# Editing a minibinder against an Lrp family regulator

The target is a DNA-binding Lrp family transcriptional regulator from Actinomycetes.

Target sequence: MRPLDRTDARILLALDDDPAATVVALAERLGLARNTVQSRLRRLEADGALAPPSVRVRPGHAGMPVLAFLTLAIDQNDSAATIAEIRAVPEVLEMHAITGDGDLHVRVVAADNADLHRVTGCLLGCTGVVRSSTVISMVEVVPMRTAPMLGLIAGADARPRT

Starting binder: GIRANASPAFLRIALRHLRELRAFIRNDRDSLLDSYRRKGTYEFTITYPEDGIRALFEIYRDDDGRYRYRVRYEDDDGNFLEEDAPI

This is the structural model for those sequences.
């Protein structure tokens, strides 16, 4: 699997700016051959660098405006079974295995404080989950995004080096 | 029972959260106890940055084998409110 190059990043930035753009429109915008854009997009998708499109619903509009980040301590032999139980909780939007004192880091949504207690209870009810530590998000300061990172790759040789 | 050493402003916030927690415990008692019995433990911490407080919650069994909870609300300034009660 090869890292993104400048051309890949330019294509991806243009697509991020206009997700409905055709290969023809991207090629014209970027000054690239249509075959170049098409083959790069195919490879990026095949390599898994570009995830399939998905609908990104804002949870607040689905009645779940509370966002919380949980660290779950787990203590048992079968972490795969524990992860499967946690995955089954619909309010869990994202989960990572982490290093350090906690074992799993989980992004959770809820309707209000009472609902967050319920979701926490569901997670603490999962086999192998020993305790939880929650920090509630006050406000989304920067949403999930990749464009600035891609800008580094697209403009890597554009700035003077000292 | 309740124990506290805190400013009036802290107490107002902590008591609001405590009311919500009490309602949750009352409404979900059987689920809470089932979780505790299966694992021998039930504890969580929640940090409320907007209010500047955190809650530390645990279930335990007393010397008579009765289920109790302890919750402590506290900030970084030494204010606290703690409740220890039957579940």
């Amino acid at each position: 699997m090869r890292p993104l190059d400048r051309t890949d990043a330019r294509i991806l930035l243009a697509l991020d700016d206009d997700p409905a753009a055709t290969v023809v429109a991207l090629a014209e915008r970027l000054g690239l051959a249509r075959n170049t854009v098409q083959s790069r997009l195919r490879r990026l998708e095949a390599d898994g660098a570009l995830a399939p499109p998905s609908v990104r619903v804002r949870p607040g509009h689905a009645g779940m405006p509370v966002l919380a980040f949980l660290t779950l301590a787990i203590d048992q032999n079968d972490s795969a079974a524990t992860i499967a139980e946690i995955r089954a909780v619909p309010e869990v939007l994202e989960m990572h295995a982490i290093t350090g004192d906690g074992d799993l880091h989980v992004r959770v949504v809820a309707a209000d404080n009472a609902d967050l207690h319920r979701v926490t209870g569901c997670l603490l009810g999962c086999t192998g989950v020993v305790r939880s530590s929650t920090v509630i998000s006050m406000v989304e300061v920067v949403p999930m995004r990749t464009a600035p990172m891609l800008g580094l790759i697209a403009g890597a040789d554009a700035r003077p080096r000292t | 029972g309740i124990r506290a050493n805190a400013s009036p402003a802290f107490l107002r916030i902590a008591l609001r959260h405590l009311r919500e927690l009490r309602a949750f415990i009352r409404n979900d008692r059987d689920s809470l106890l089932d979780s505790y019995r299966r694992k021998g433990t039930y504890e969580f911490t929640i940090t409320y940055p907007e209010d500047g407080i955190r809650a530390l919650f645990e279930i335990y069994r007393d010397d008579d084998g009765r289920y109790r909870y302890r919750v402590r609300y506290e900030d970084d300034d030494g204010n606290f409110l703690e409740e220890d009660a039957p579940i």

All structures and binding outcomes here are computational predictions, not experimental measurements.

## Trial 1: F44T/Y48F/P49F

The predicted consequence of F44T/Y48F/P49F is greatly weakened binding. In the starting binder, Phe44 on strand 2 lies against the target's helical His117, Thr120 and Leu124. Binder Tyr48 and Pro49 meet target Ile136, with Pro49 also reaching Met138. The variant cannot be placed reliably on the target. Losing the large ring at 44 is a plausible cause, but the three effects cannot be separated. The starting design remains the parent sequence.

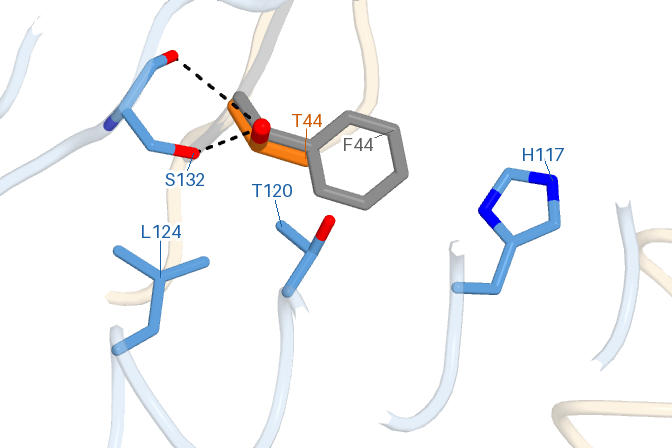
F44T beside target His117, Thr120, Leu124 and Ser132, with the old side chain gray, the new one orange and target residues blue. Each close-up shows one of several predicted models, with close polar atoms joined by dashes; the text counts only contacts that most of the models share.

## Trial 2: T45D

After T45D, the predicted affinity for the target is much higher. Binder Thr45, on strand 2, forms backbone hydrogen bonds with Ser132 and Thr134 of a target strand. Aspartate keeps this pairing and also rests against target Ser133 and hydrogen-bonds to it. A carboxylate is a good acceptor for a serine hydroxyl, which may explain the gain.

Elsewhere, binder Phe44 reaches target Ser132 and binder Tyr48 bonds to target Asn113, while binder Glu43 loses its salt bridge to target Arg131. T45D enters the parent sequence.

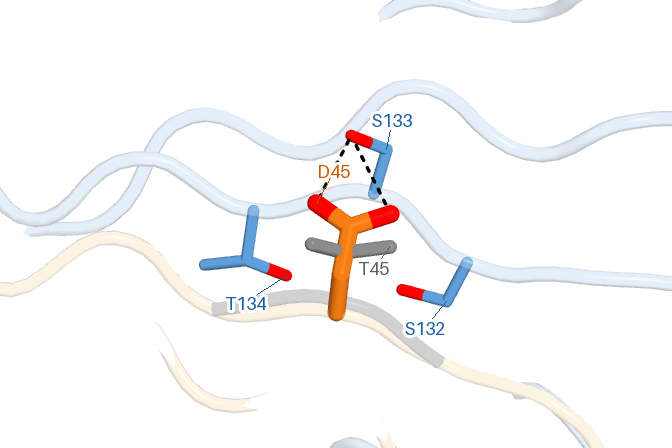
T45D with target Ser132, Ser133 and Thr134.

## Trial 3: R38H/I46Q/E50N

For this binder, R38H/I46Q/E50N is predicted to hinder binding severely. In the parent sequence, Arg38 on helix 1 hydrogen-bonds to the backbone of target Gly125, Ile46 on strand 2 sits against target Thr134 and Ile136, and loop residue Glu50 touches target Met138. No dependable complex emerges. Histidine may lack arginine's reach, and glutamine may be too polar beside Ile136, but neither is tested alone.

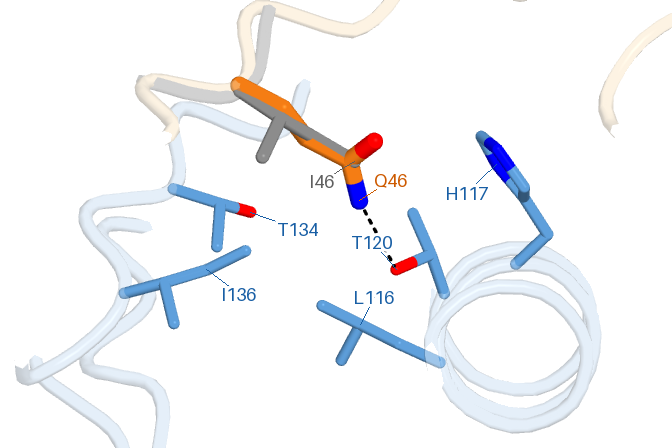
I46Q among target Leu116, His117, Thr120, Thr134 and Ile136.

## Trial 4: Y42D/F44H

The computed consequence of Y42D/F44H is much weaker binding. Binder Tyr42 and Phe44, both on strand 2, cover target Leu124, and Phe44 also meets target His117, Thr120 and Ser132. The variant has no trustworthy placement. A carboxylate and a polar imidazole probably make poor cover for a hydrophobic leucine.

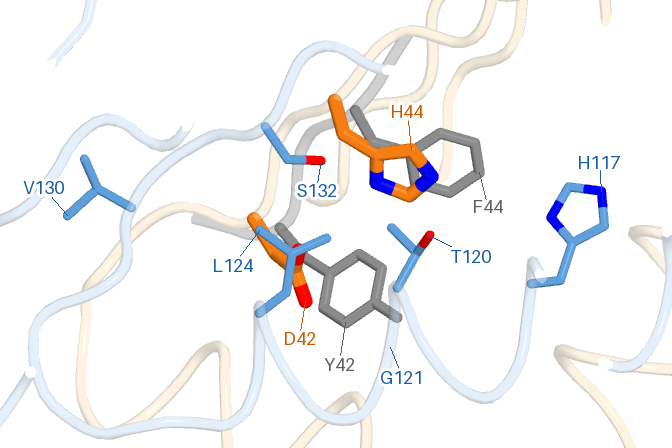
F44H and Y42D with target His117, Thr120, Gly121, Leu124, Val130 and Ser132.

## Trial 5: E43D/Y48V

After E43D/Y48V, the modelled affinity is far lower. On binder strand 2, Glu43 lies along target Arg131 and pairs through its backbone with target Ser132, while Tyr48 spans target Asn113 and Ile136. Both edits shorten a side chain, and valine cannot replace the tyrosine's hydrogen bond to Asn113. Lost reach is a reasonable guess, although the variant's bound arrangement is uncertain.

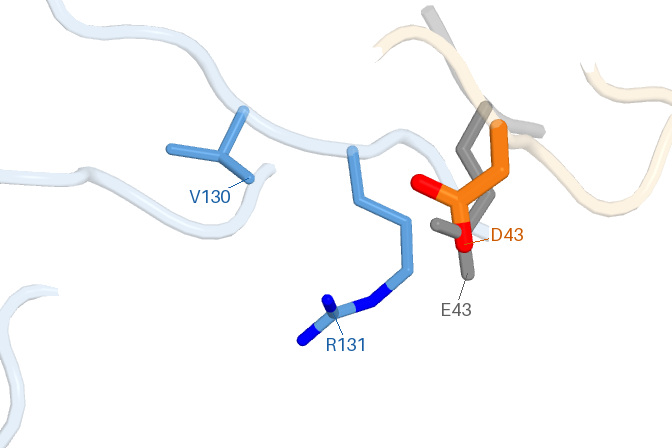
E43D near target Val130 and Arg131, with the variant laid onto the earlier design's pose.

## Trial 6: F44N

For this binder, F44N is expected to hinder binding greatly. Asparagine still touches target Leu124 and forms a hydrogen bond to Thr120, but the ring's packing against target His117, Thr120 and Ser132 is gone. Binder Asp45 also loses its bond to target Ser133. This single edit isolates position 44 and suggests that a new polar bond cannot repay the loss of a broad hydrophobic surface.

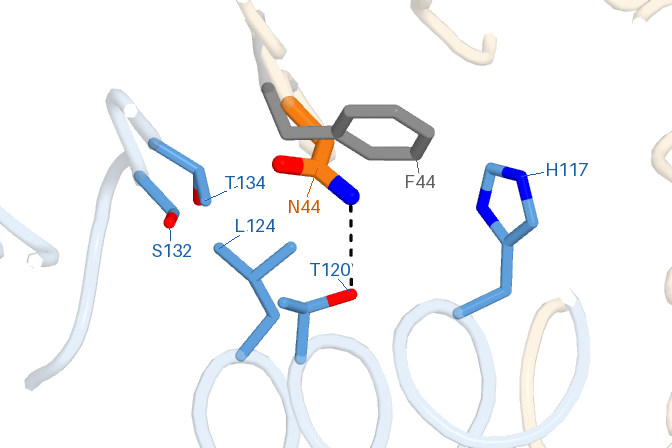
F44N with target His117, Thr120, Leu124, Ser132 and Thr134.

## Trial 7: A55E/D75N

The predicted consequence of A55E/D75N is strengthened binding. Binder Ala55, on strand 3, has no lasting contact with the target, whereas the longer glutamate reaches target His117 and hydrogen-bonds to it. Position 75, on binder strand 4, makes no regular contact before or after.

Binder Ile46 also gains target Leu116, while binder Glu20 and Tyr48 lose their hydrogen bonds to target Asn113. The bond to His117 is a tempting explanation, but D75N removes a charge and could contribute indirectly. Both edits join the parent sequence.

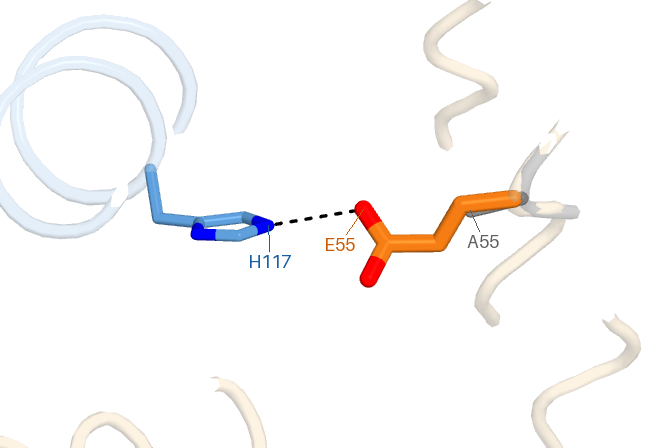
A55E beside target His117.

## Trial 8: Y42F

After Y42F, the computed affinity is much lower. Binder Tyr42 rests on target Gly121 and Leu124, and the variant finds no convincing position on the target. Phenylalanine keeps the ring and drops only the hydroxyl, which has no hydrogen bond to the target in the parent sequence. The contacts do not explain this result.

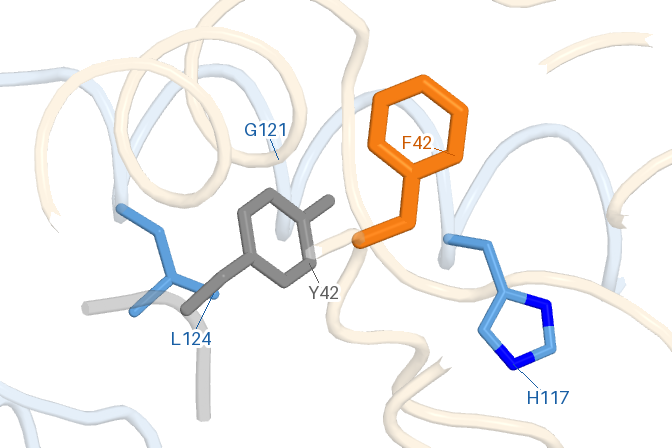
Y42F near target His117, Gly121 and Leu124, with the variant superimposed on the earlier design's pose.

## Trial 9: E20Y/T41L/I46F

E20Y/T41L/I46F is predicted to hinder binding strongly. Binder Glu20 on helix 1 only grazes target Asn113, as loop residue Thr41 does target Val130. Binder Ile46, however, fits among target Leu116, Thr134 and Ile136. All three replacements are larger, and no reliable complex results. A rigid ring at 46 may crowd the paired strands, though the other edits could share the blame.

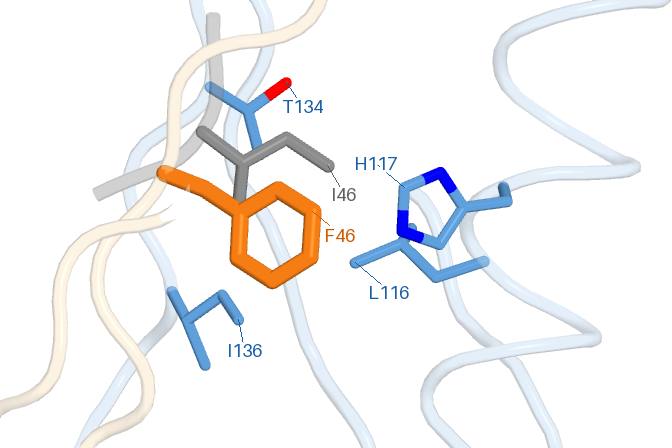
I46F among target Leu116, His117, Thr134 and Ile136.

## Trial 10: E43Y/P49L

The modelled consequence of E43Y/P49L is sharply weakened binding. In the current parent sequence, Glu43 again forms a salt bridge with target Arg131, and Pro49, in the loop after strand 2, lies on target Ile136 and Met138. Tyrosine removes the charge, and leucine frees a backbone that proline restrains. Either might matter, but the variant's placement is too uncertain to tell.

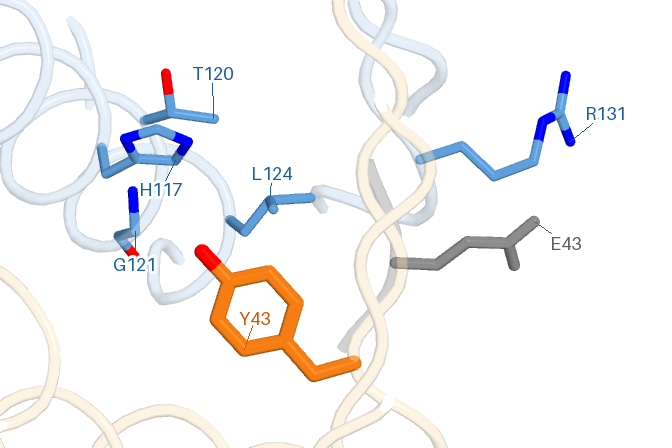
E43Y with target His117, Thr120, Gly121, Leu124 and Arg131.

## Trial 11: L21A/E43L/I46V

After L21A/E43L/I46V, the expected affinity is far lower. Alanine at 21, on binder helix 1, gives up leucine's contact with target His117. Binder Leu43 keeps the backbone pairing and still lies along target Arg131, but cannot form the salt bridge. Binder Val46 retains target Thr134 and Ile136 yet falls short of Leu116. Binder Phe24 also parts from target Arg118. Several modest losses probably add up.

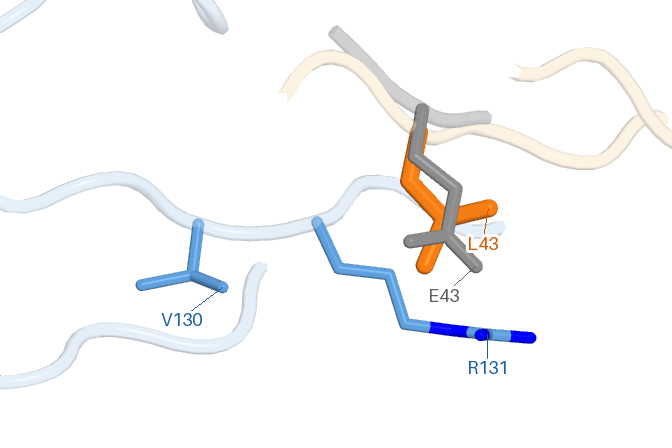
E43L beside target Val130 and Arg131.

## Trial 12: F24S/Y42H/P49W

For this binder, F24S/Y42H/P49W is computed to be a major hindrance to binding. Phe24, on binder helix 1, covers target His117 and Arg118, which serine is probably too small to do. Histidine at 42 offers a more polar ring to target Gly121 and Leu124, and tryptophan at 49 adds bulk near target Ile136 and Met138. Without a credible bound structure, these remain possibilities.

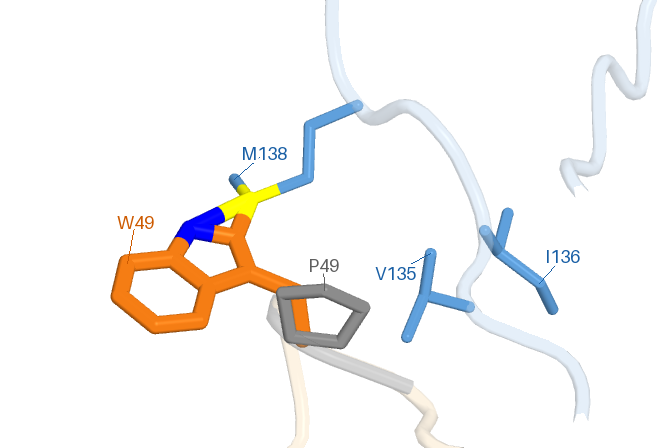
P49W with target Val135, Ile136 and Met138.

## Trial 13: I46N

The predicted consequence of I46N is much weaker binding. Asparagine stays against target Thr134 and hydrogen-bonds to it, but loses target Leu116 and Ile136. The bond from binder Asp45 to target Ser133 disappears too. As with F44N, trading hydrophobic packing for a hydrogen bond appears to be a poor exchange, and it may unsettle the neighbouring residue.

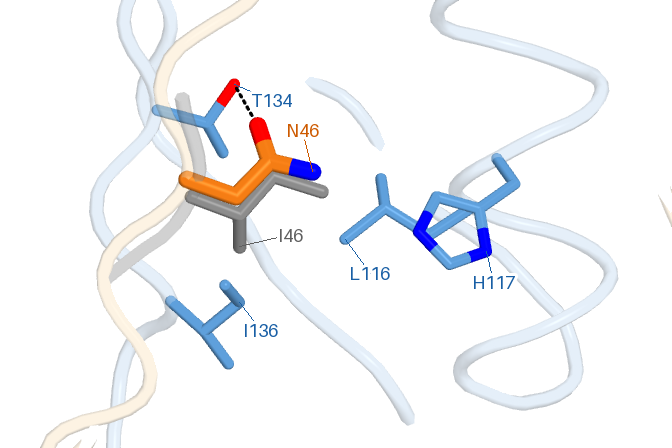
I46N among target Leu116, His117, Thr134 and Ile136.

## Trial 14: E20T/I46Y/Y48Q

After E20T/I46Y/Y48Q, the modelled affinity falls steeply, and no well-defined complex is found. Binder Glu20 only brushes target Asn113, but binder Ile46 and Tyr48 both contact target Ile136. A bulky tyrosine at 46 and a polar glutamine at 48 may spoil that shared packing, though the individual costs are unknown.

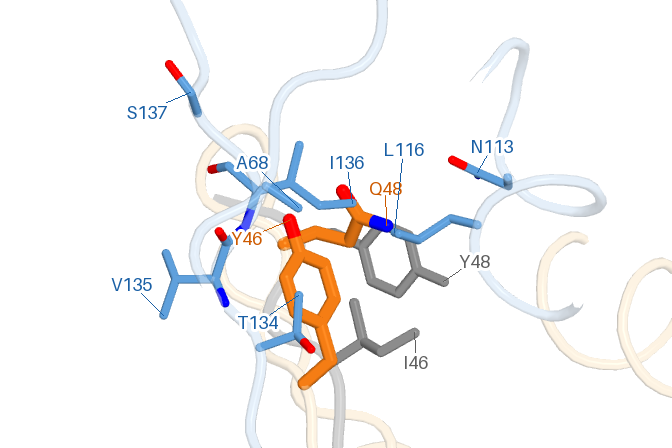
I46Y and Y48Q near target Asn113, Leu116, Thr134, Val135 and Ile136, with the variant overlaid on the earlier design's pose.

## Trial 15: T41V/Y42F/L56I

For this binder, T41V/Y42F/L56I is predicted to help binding. Valine replaces the hydroxyl of binder Thr41 with a methyl group, turning a glancing touch on target Val130 into nonpolar packing. Binder Phe42 keeps target Leu124 but loses Gly121. Position 56, on binder strand 3, has no persistent target contact with either side chain.

Y42F alone is strongly unfavorable in trial 8, so its effect depends on its companions. Val41 may anchor the loop, or Ile56 may adjust the binder's fold. All three edits pass into the parent sequence.

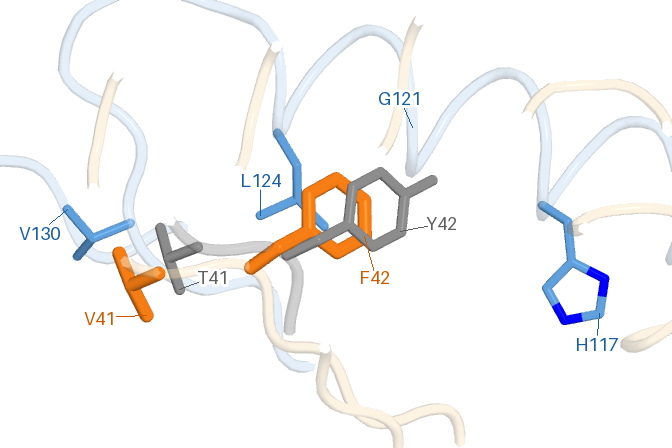
Y42F and T41V with target His117, Gly121, Leu124 and Val130.

## Trial 16: E20H/K39L/P49V

The computed consequence of E20H/K39L/P49V is greatly weakened binding. Lys39, on binder helix 1, hydrogen-bonds to the backbone of target Leu124, Cys126 and Val129. Its ammonium group suits backbone carbonyls, and leucine's side chain has no donor to offer. That loss may explain why the variant has no reliable placement. However, the edits also alter binder Pro49, against target Ile136 and Met138, and binder Glu20, which scarcely meets target Asn113.

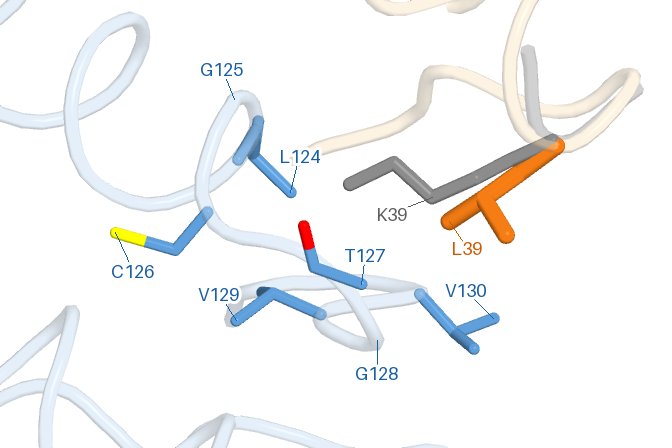
K39L beside the target segment from Leu124 to Val130.

## What this target wants from a binder

The best design comes from trial 15 and carries T41V/Y42F/T45D/A55E/L56I/D75N. It is predicted to bind far better than the start, with a confidently modelled interface.

Final binder: GIRANASPAFLRIALRHLRELRAFIRNDRDSLLDSYRRKGVFEFDITYPEDGIREIFEIYRDDDGRYRYRVRYENDDGNFLEEDAPI

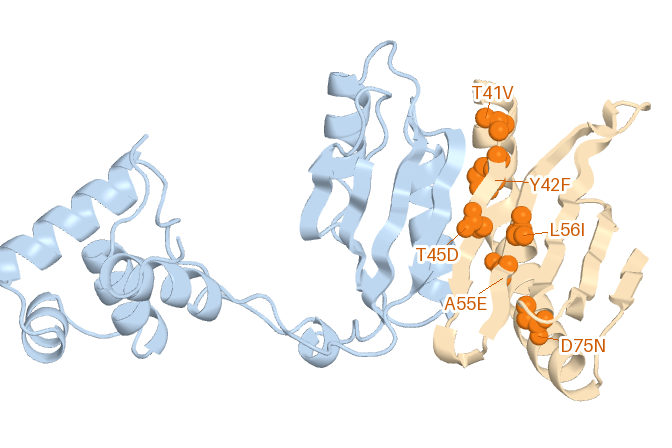
The final complex, with the target pale blue, the binder pale orange and side chains that differ from the start as orange spheres.

The predictions favor a binder strand whose positions 43, 45 and 47 pair with the backbone of target Ser132, Thr134 and Ile136. Aspartate is preferred to threonine at 45, where it bonds to target Ser133 and, in the final design, forms a salt bridge with target Arg131. On either side, they favor hydrophobic residues: Phe44 against the target helix, and Ile46 between target Leu116 and Ile136. Single edits support these three choices.

Evidence for the surrounding positions comes mostly from combined edits. The favored binder places Leu21, Phe24 and the acceptor Glu55 around target His117, and offers long donors, Arg38 and Lys39, to the target backbone. It sets nonpolar Val41 and Phe42 on target Val130 and Leu124, Glu43 along target Arg131, and Tyr48 and Pro49 over target Ile136.

The predictions disfavor polar replacements at binder positions 44 and 46, even those that add a hydrogen bond. Every combination that alters Glu43, Ile46, Tyr48 or Pro49 also fares poorly, and Y42F is favored only in the company of T41V/L56I.